The target is a restriction endonuclease.

Target sequence: MKAGHLTLAKVDAMTGTEFEDLVASLCRRDGCTQVRRVGGANDNRADVVGRLPDGRSLVIQCKRYAPTSTIAIRELRDLLGAKVHFAADLAVLVTTTRFSSPSERFALEHGILAVHRDHLGL

Starting nanobody, numbered sequentially along the chain: QVQLVESGGGLVRTGGSLRLSCAASGSGSSIYHAKWYRQAPGLQREWIATIFSSGSVDYASSVEGRFTGSRENEETVYLYLNNLEPEDTAVYYCEVTILRSFRTYWGQGTQVTVSS

Co-folded model of the target and the binder:
Amino acid sequence: MKAGHLTLAKVDAMTGTEFEDLVASLCRRDGCTQVRRVGGANDNRADVVGRLPDGRSLVIQCKRYAPTSTIAIRELRDLLGAKVHFAADLAVLVTTTRFSSPSERFALEHGILAVHRDHLGL
Amino acid sequence: QVQLVESGGGLVRTGGSLRLSCAASGSGSSIYHAKWYRQAPGLQREWIATIFSSGSVDYASSVEGRFTGSRENEETVYLYLNNLEPEDTAVYYCEVTILRSFRTYWGQGTQVTVSS
Repeated sequence: MKAGHLTLAKVDAMTGTEFEDLVASLCRRDGCTQVRRVGGANDNRADVVGRLPDGRSLVIQCKRYAPTSTIAIRELRDLLGAKVHFAADLAVLVTTTRFSSPSERFALEHGILAVHRDHLGL
Repeated sequence: QVQLVESGGGLVRTGGSLRLSCAASGSGSSIYHAKWYRQAPGLQREWIATIFSSGSVDYASSVEGRFTGSRENEETVYLYLNNLEPEDTAVYYCEVTILRSFRTYWGQGTQVTVSS
């Protein structure tokens, strides 16, 4: 995949699988190791796992939604379950839409980072 | 490497105001979220405000209505302290999480002293 000049409009047009692949590649670019897609029919509710350069393990869920949508708190609760399942130090939800204030508070209280795709450093 | 610089503390009279700032510098130093804490002598550290990546701010009930948190830009957050009381005397700390590393950094603290 050619890495340069991927526009945010192209990110918003990706399939879910393409978005997951992008997120995994960005993790590797930023120095994460042991990065792998966690796919298939299972109940782990994570899309990507890896290890940050500082040694912390992480799980990532990717949600590509319409810009007018808002991430519901239940999706963060699902990700918290994945964090526990993988015994991860950190959980990240990467999305193309926004978070409500209650969702941001929940995320912060539970070691979850709620990241809009604008902040991926494309 | 990320450096945090806290500033804005000092001595003020009851009813006075101060603006505290917390600035991150260095490569890749965009602040994801920031928290403000304070610690008075002999007491436990108290959370007082969280400034989220969206710019939304949550406050502890002890300071709500008197303190205002804000983001200046991707690298700097403020805490405005208004209507200060002697009970607000403490060392104020910022804790920031940096966006691309997800690492958390603490400042060294800035002293706020409110005299009667």

All structures and outcomes here were computed, and none was measured at the bench.

## Mutant 1

Phe52→Tyr and Asp58→Arg both altered the nanobody's CDR2. Phe52 had rested on the target's helical Glu104, Arg105 and Leu108, while Asp58 formed a salt bridge with that arginine. The mutant ranked lower than the starting design and could not be placed reliably. Arg58 probably turned an attraction into a repulsion, though the added hydroxyl may have contributed.

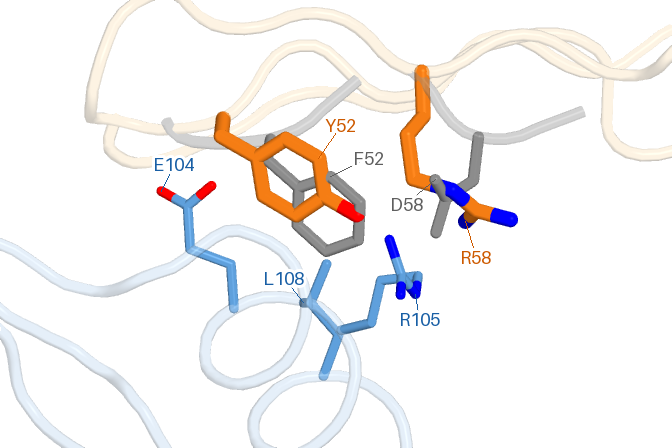
Phe52→Tyr and Asp58→Arg beside target Glu104, Arg105 and Leu108, with old side chains gray, new ones orange and target residues blue. Only one of the repeated predictions is pictured each time, with dashes for its possible hydrogen bonds; the text follows the consensus of the predictions, so the two can differ.

## Mutant 2

Asp58→Tyr replaced the partner of target Arg105. It came with Phe102→Glu in CDR3, where the ring had lain against the target's Leu52, Leu90, Val92 and Leu113, and the backbone hydrogen-bonded to its Arg56. Predicted binding was far weaker, with no dependable pose. Putting a carboxylate on a hydrophobic patch while giving up a salt bridge was likely costly.

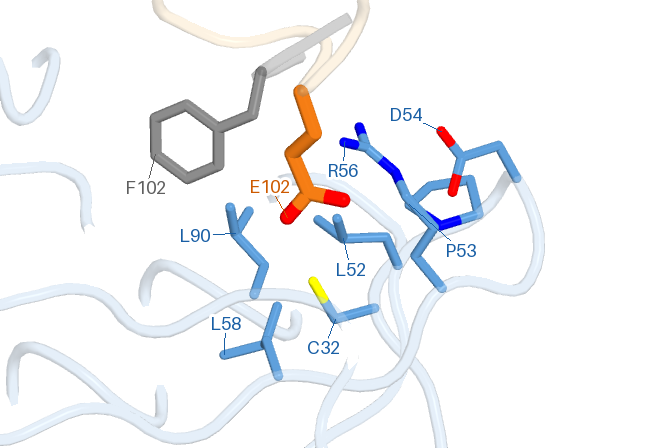
Phe102→Glu, overlaid on the earlier pose, near target Leu52, Asp54, Arg56 and Leu90.

## Mutant 3

His33→Gln and Lys35→Trp changed CDR1 residues that touched target Leu108, and Leu99→Gln changed the CDR3 residue against target His119. This combination underperformed the starting design in silico, and its placement was uncertain. Glutamine may have packed less well, or tryptophan may have crowded the helix.

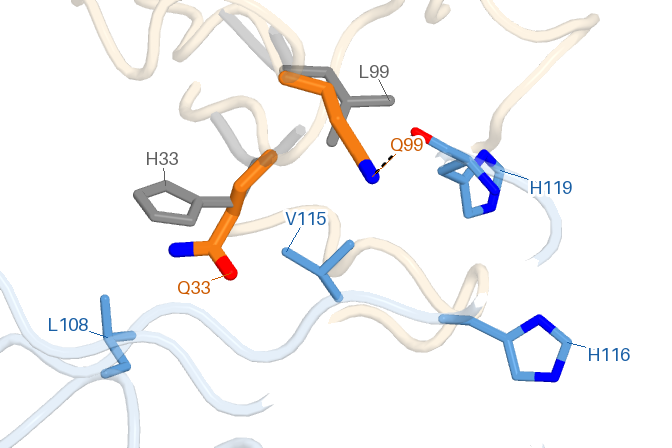
Leu99→Gln and His33→Gln near target Leu108, Val115 and His119.

## Mutant 4

Leu99→Ile reshaped the side chain on target His119, and Phe102→Glu again put an acid in place of the ring on the hydrophobic patch. The pair was predicted to destabilize the complex severely, leaving the pose unresolved. Isoleucine being a conservative substitute, the glutamate was the likelier cause.

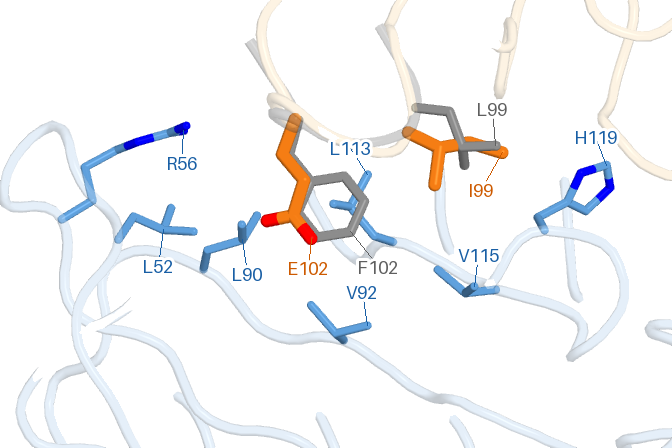
Phe102→Glu and Leu99→Ile with target Leu52, Leu90, Val92, Leu113 and His119.

## Mutant 5

Thr50→Val altered a CDR2 contact with target Leu108, and Arg103→Asp reversed a CDR3 charge that grazed the target's Asp54 and Arg56. The mutant ranked far lower and had no trustworthy pose. Valine keeps threonine's shape, so suspicion fell on the new acid, which target Asp54 could repel.

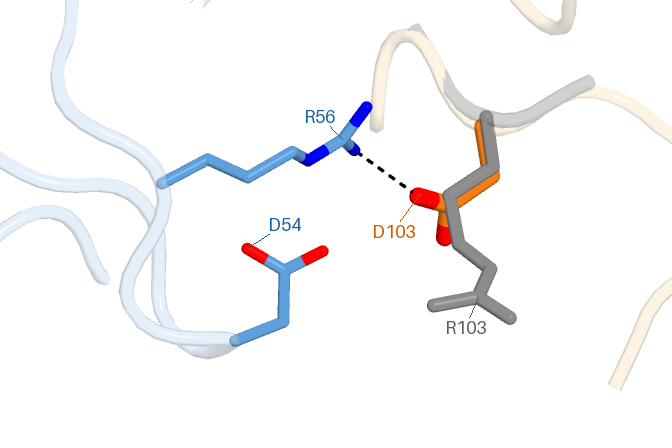
Arg103→Asp beside target Asp54 and Arg56.

## Mutant 6

Phe52→His changed the ring on the target helix, while Asp58→Glu lengthened the acid paired with target Arg105. Predicted binding was weaker, and the docking was uncertain. Keeping a ring and a negative charge was not enough, perhaps because histidine is more polar or glutamate has the wrong reach.

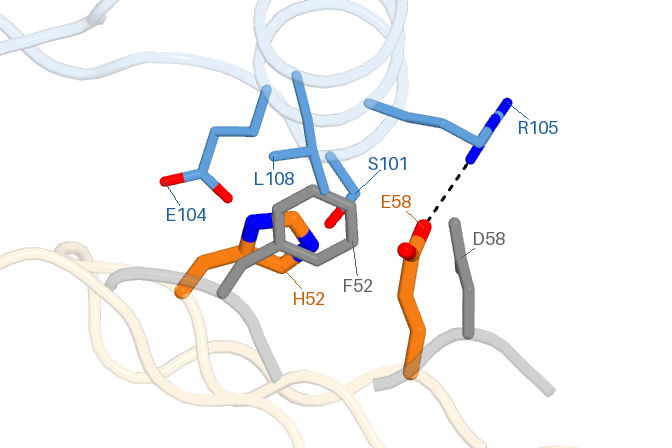
Phe52→His and Asp58→Glu near target Glu104, Arg105 and Leu108.

## Mutant 7

Phe52→Asp and Phe102→Ile replaced the rings on the target's helix and hydrophobic patch, respectively. The design underperformed badly in silico, without a well-defined pose. Isoleucine at least stayed nonpolar, whereas aspartate plausibly sacrificed packing and brought a like charge toward target Glu104.

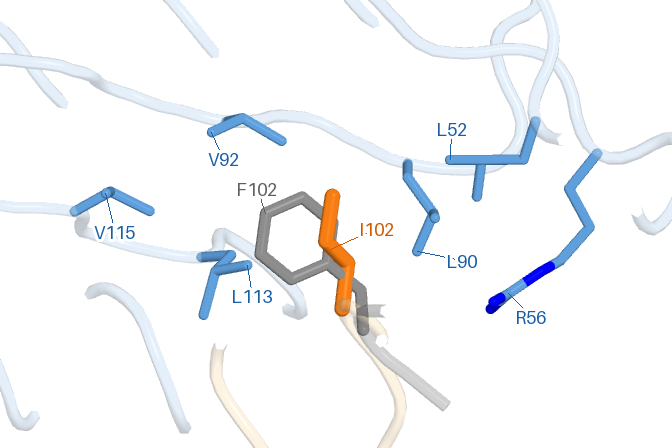
Phe102→Ile among target Leu52, Leu90, Val92 and Leu113.

## Mutant 8

Phe52→Asn, Leu99→Phe and Arg103→Gln changed the residues that met, in turn, the target's helix, its His119 and, lightly, its Asp54 and Arg56. Together they ranked far below the starting design. With no reliable pose, the cause stayed open, though asparagine would cover much less of the helix than phenylalanine.

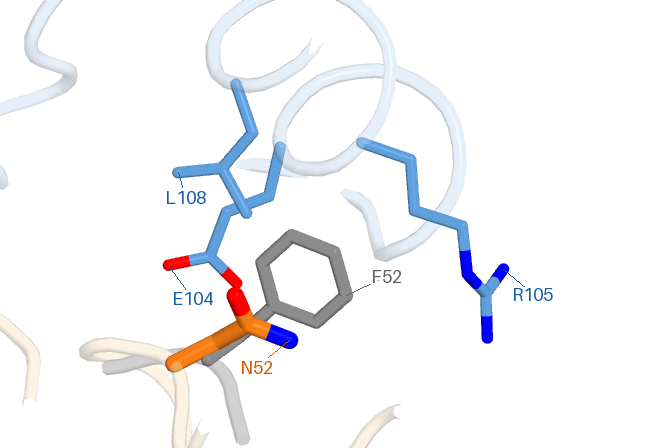
Phe52→Asn facing target Glu104, Arg105 and Leu108.

## Mutant 9

Ser30→Arg changed a CDR1 residue with no consistent target contact, and Phe102→Ala trimmed the ring on the hydrophobic patch to a methyl group. The mutant outperformed the starting design in silico and became the best design so far, with both changes carried forward.

Arg30 brushed the target's Asp118, His119 and Gly121. Ala102 lost the ring's packing but kept the backbone hydrogen bond to target Arg56, so the ring was dispensable in this setting. Attraction between Arg30 and target Asp118 may have helped, but such light contacts hardly explained the gain.

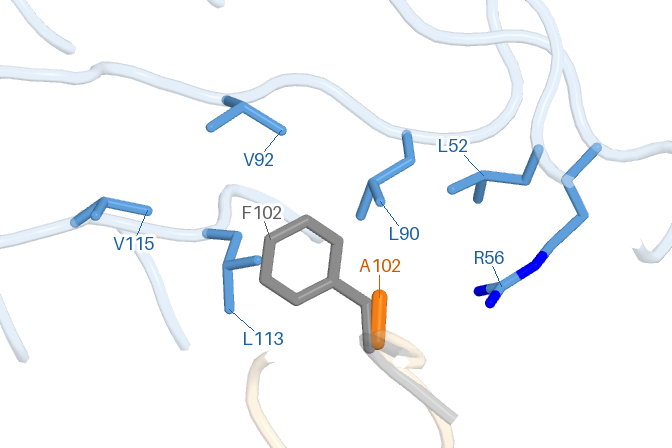
Phe102→Ala with target Leu52, Arg56, Leu90, Val92 and Leu113.

## Mutant 10

Tyr32→Gly removed a CDR1 ring that lay on the target's Leu113 and Ala114 and hydrogen-bonded to the latter's backbone. Arg103→Glu reversed a charge that by now formed a salt bridge with target Asp54. Predicted binding was much weaker than for the best design so far, and no clear pose emerged. Losing the grip on the strand and setting acid against acid could each have been responsible.

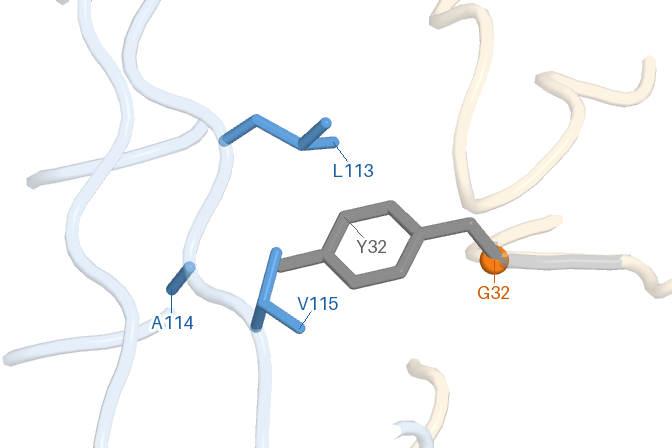
Tyr32→Gly, superimposed on the earlier pose, beside target Leu113, Ala114 and Val115.

## Mutant 11

Ser56→Gly removed a CDR2 side chain that skimmed the target's Ser101 and Glu104. Arg100→Met replaced the salt-bridge partner of target Asp30, and Ala102→Ser changed the residue whose backbone bonded to target Arg56. The set was predicted to destabilize the complex greatly, and its pose was doubtful. The missing positive charge was a likely contributor, as was a hydroxyl facing a nonpolar surface.

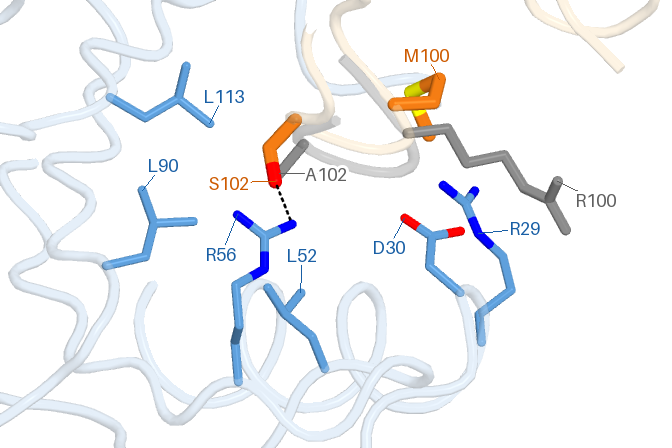
Ala102→Ser and Arg100→Met near target Arg29, Asp30, Arg56 and Leu113.

## Mutant 12

Phe52→Asn replaced the ring on the target helix, and Ser56→Asp put an acid where serine had lightly met the target's Ser101 and Glu104. This mutant ranked far lower and lacked a credible pose. Repulsion from target Glu104 may have compounded the loss of packing.

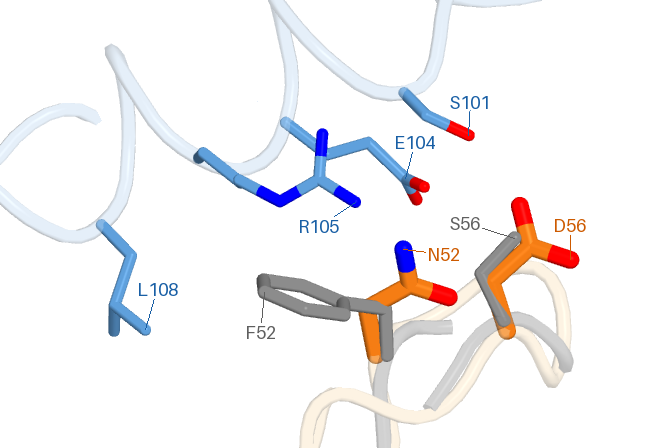
Phe52→Asn and Ser56→Asp, laid over the earlier pose, with target Ser101, Glu104, Arg105 and Leu108.

## Mutant 13

Arg30→Tyr changed the residue brushing the target's Asp118, His119 and Gly121, while Ser53→His enlarged a CDR2 residue just touching its Glu104 and His119. In silico, the pair underperformed by a wide margin, with no settled placement. The faint original contacts offered little explanation, although histidine may have been too bulky there.

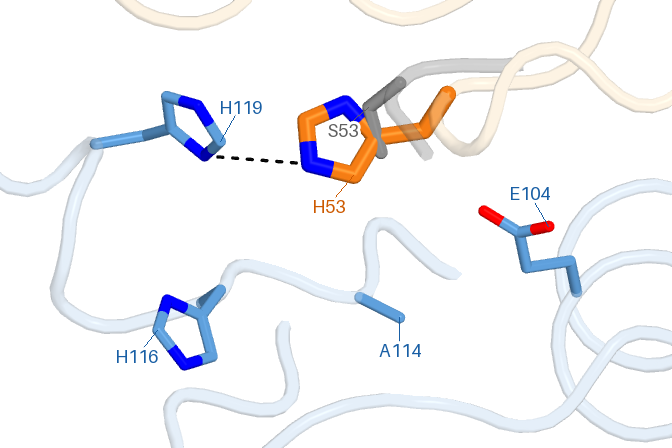
Ser53→His near target Glu104, His116 and His119.

## Mutant 14

Phe52→Ser shrank the side chain on the target helix, and Leu99→Arg put a charge where leucine had met target His119. Predicted binding was again far weaker, and the pose was undetermined. Both changes traded a hydrophobic contact for a polar group, which probably suited these sites poorly.

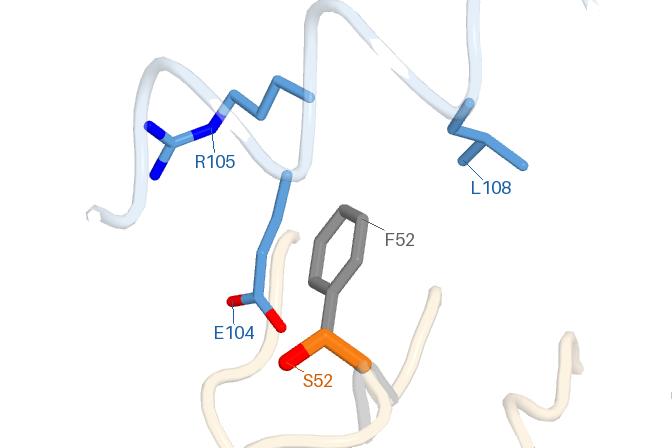
Phe52→Ser, overlaid on the earlier pose, facing target Glu104, Arg105 and Leu108.

## Mutant 15

Gly28→Pro in CDR1 and Val57→Thr in CDR2 changed residues with no persistent target contact. Ala102→Phe restored the ring where alanine had offered only its backbone bond to target Arg56. The mutant ranked higher, and all three changes passed into the best design so far.

Phe102 kept that bond and settled against the target's Leu90, Val92, Leu113 and Val115, while Pro28 and Thr57 still made no regular contact. Covering the hydrophobic patch again was the most visible explanation, though proline might also have stiffened CDR1.

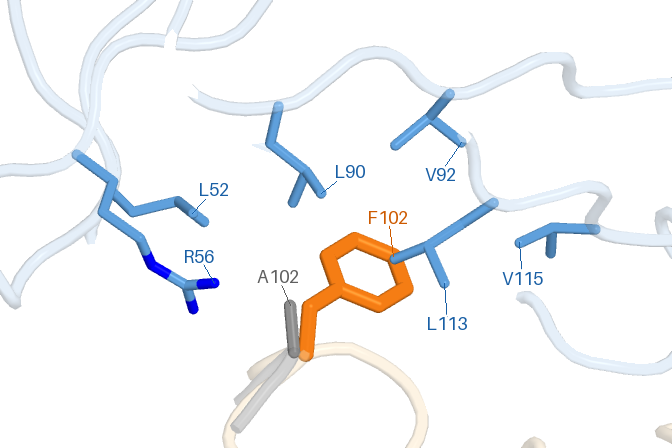
Ala102→Phe among target Arg56, Leu90, Val92, Leu113 and Val115.

## Mutant 16

Tyr32→His changed the ring that lay on the target's Leu113 and Ala114 and bonded to the Ala114 backbone. Thr97→Leu changed a CDR3 residue that had no stable contact. The pair was predicted to stabilize the complex and was kept, giving a new best design so far.

His32 preserved tyrosine's packing and hydrogen bond, and Leu97 reached target Leu113. Meanwhile, Lys35 lost contact with target Leu108, and Phe102 with target Val115. The added leucine packing plausibly outweighed those losses, though histidine may have shared in the gain.

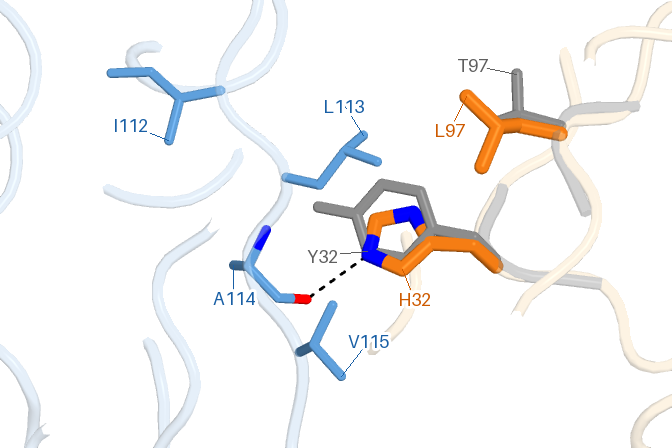
Tyr32→His and Thr97→Leu beside target Leu113, Ala114 and Val115.

## Mutant 17

His32→Phe replaced the ring hydrogen-bonded to the backbone of target Ala114, and Phe102→Leu replaced the one on the target's Leu90, Val92 and Leu113. The mutant ranked far lower than the best design so far.

Phe32 touched the target's Leu113, Val115 and His119 but no longer held Ala114. Leu102 kept its backbone bond to target Arg56 and exchanged target Val92 for Leu52. Elsewhere, Lys35 regained target Leu108 and Leu99 reached target Val115, while His33 left Leu108 and Arg100 stopped packing against target Asp30. Phenylalanine's inability to make the hydrogen bond at position 32 was a likely cause, but the leucine could also have unsettled the interface.

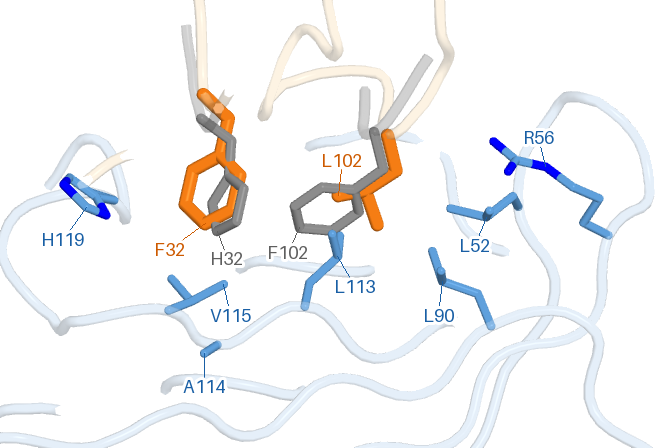
Phe102→Leu and His32→Phe with target Leu52, Leu90, Leu113, Ala114 and His119.

## What this target wants from a binder

The best design overall was mutant 16, which carried Gly28→Pro, Ser30→Arg, Tyr32→His, Val57→Thr and Thr97→Leu. It ranked far above the start, with moderate confidence in its predicted interface.

Final sequence: QVQLVESGGGLVRTGGSLRLSCAASGSPSRIHHAKWYRQAPGLQREWIATIFSSGSTDYASSVEGRFTGSRENEETVYLYLNNLEPEDTAVYYCEVLILRSFRTYWGQGTQVTVSS

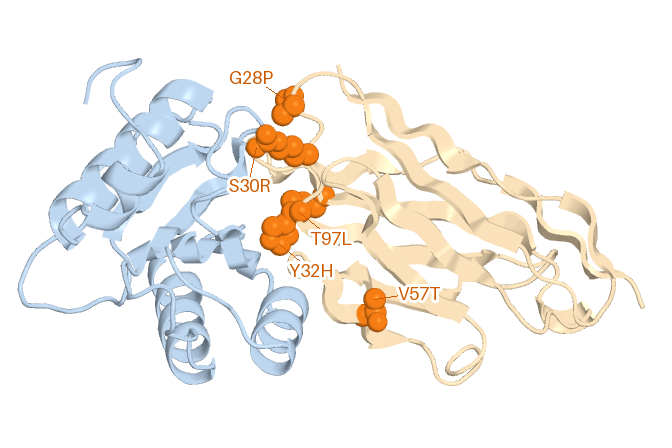
The final complex, with the target pale blue, the nanobody pale orange and side chains that differ from the start as orange spheres.

Every mutant combined changes, so preferences at individual positions remain inferences. On the target's strands, the predictions favor a ring at nanobody position 32 that can hydrogen-bond to the Ala114 backbone, as histidine and tyrosine did. They also favor Leu97 against target Leu113, and Phe102 on the hydrophobic patch with its backbone bonded to target Arg56, although alanine was tolerated there.

Along the target helix, they favor the nanobody's Phe52 and His33 against Leu108, its Asp58 paired with Arg105, and its small serines at 53, 54 and 56 hydrogen-bonding to Glu104 or Ser101. Elsewhere, they support keeping Leu99 on target His119, Arg100 paired with target Asp30, and Arg103 near target Asp54, though that last salt bridge was not a constant feature.

The predictions argue against small or polar replacements for the nanobody's Phe52, acids at its positions 56, 102 or 103, a positive charge at 58, and any side chain at 32 that gives up the hydrogen bond to the target's backbone.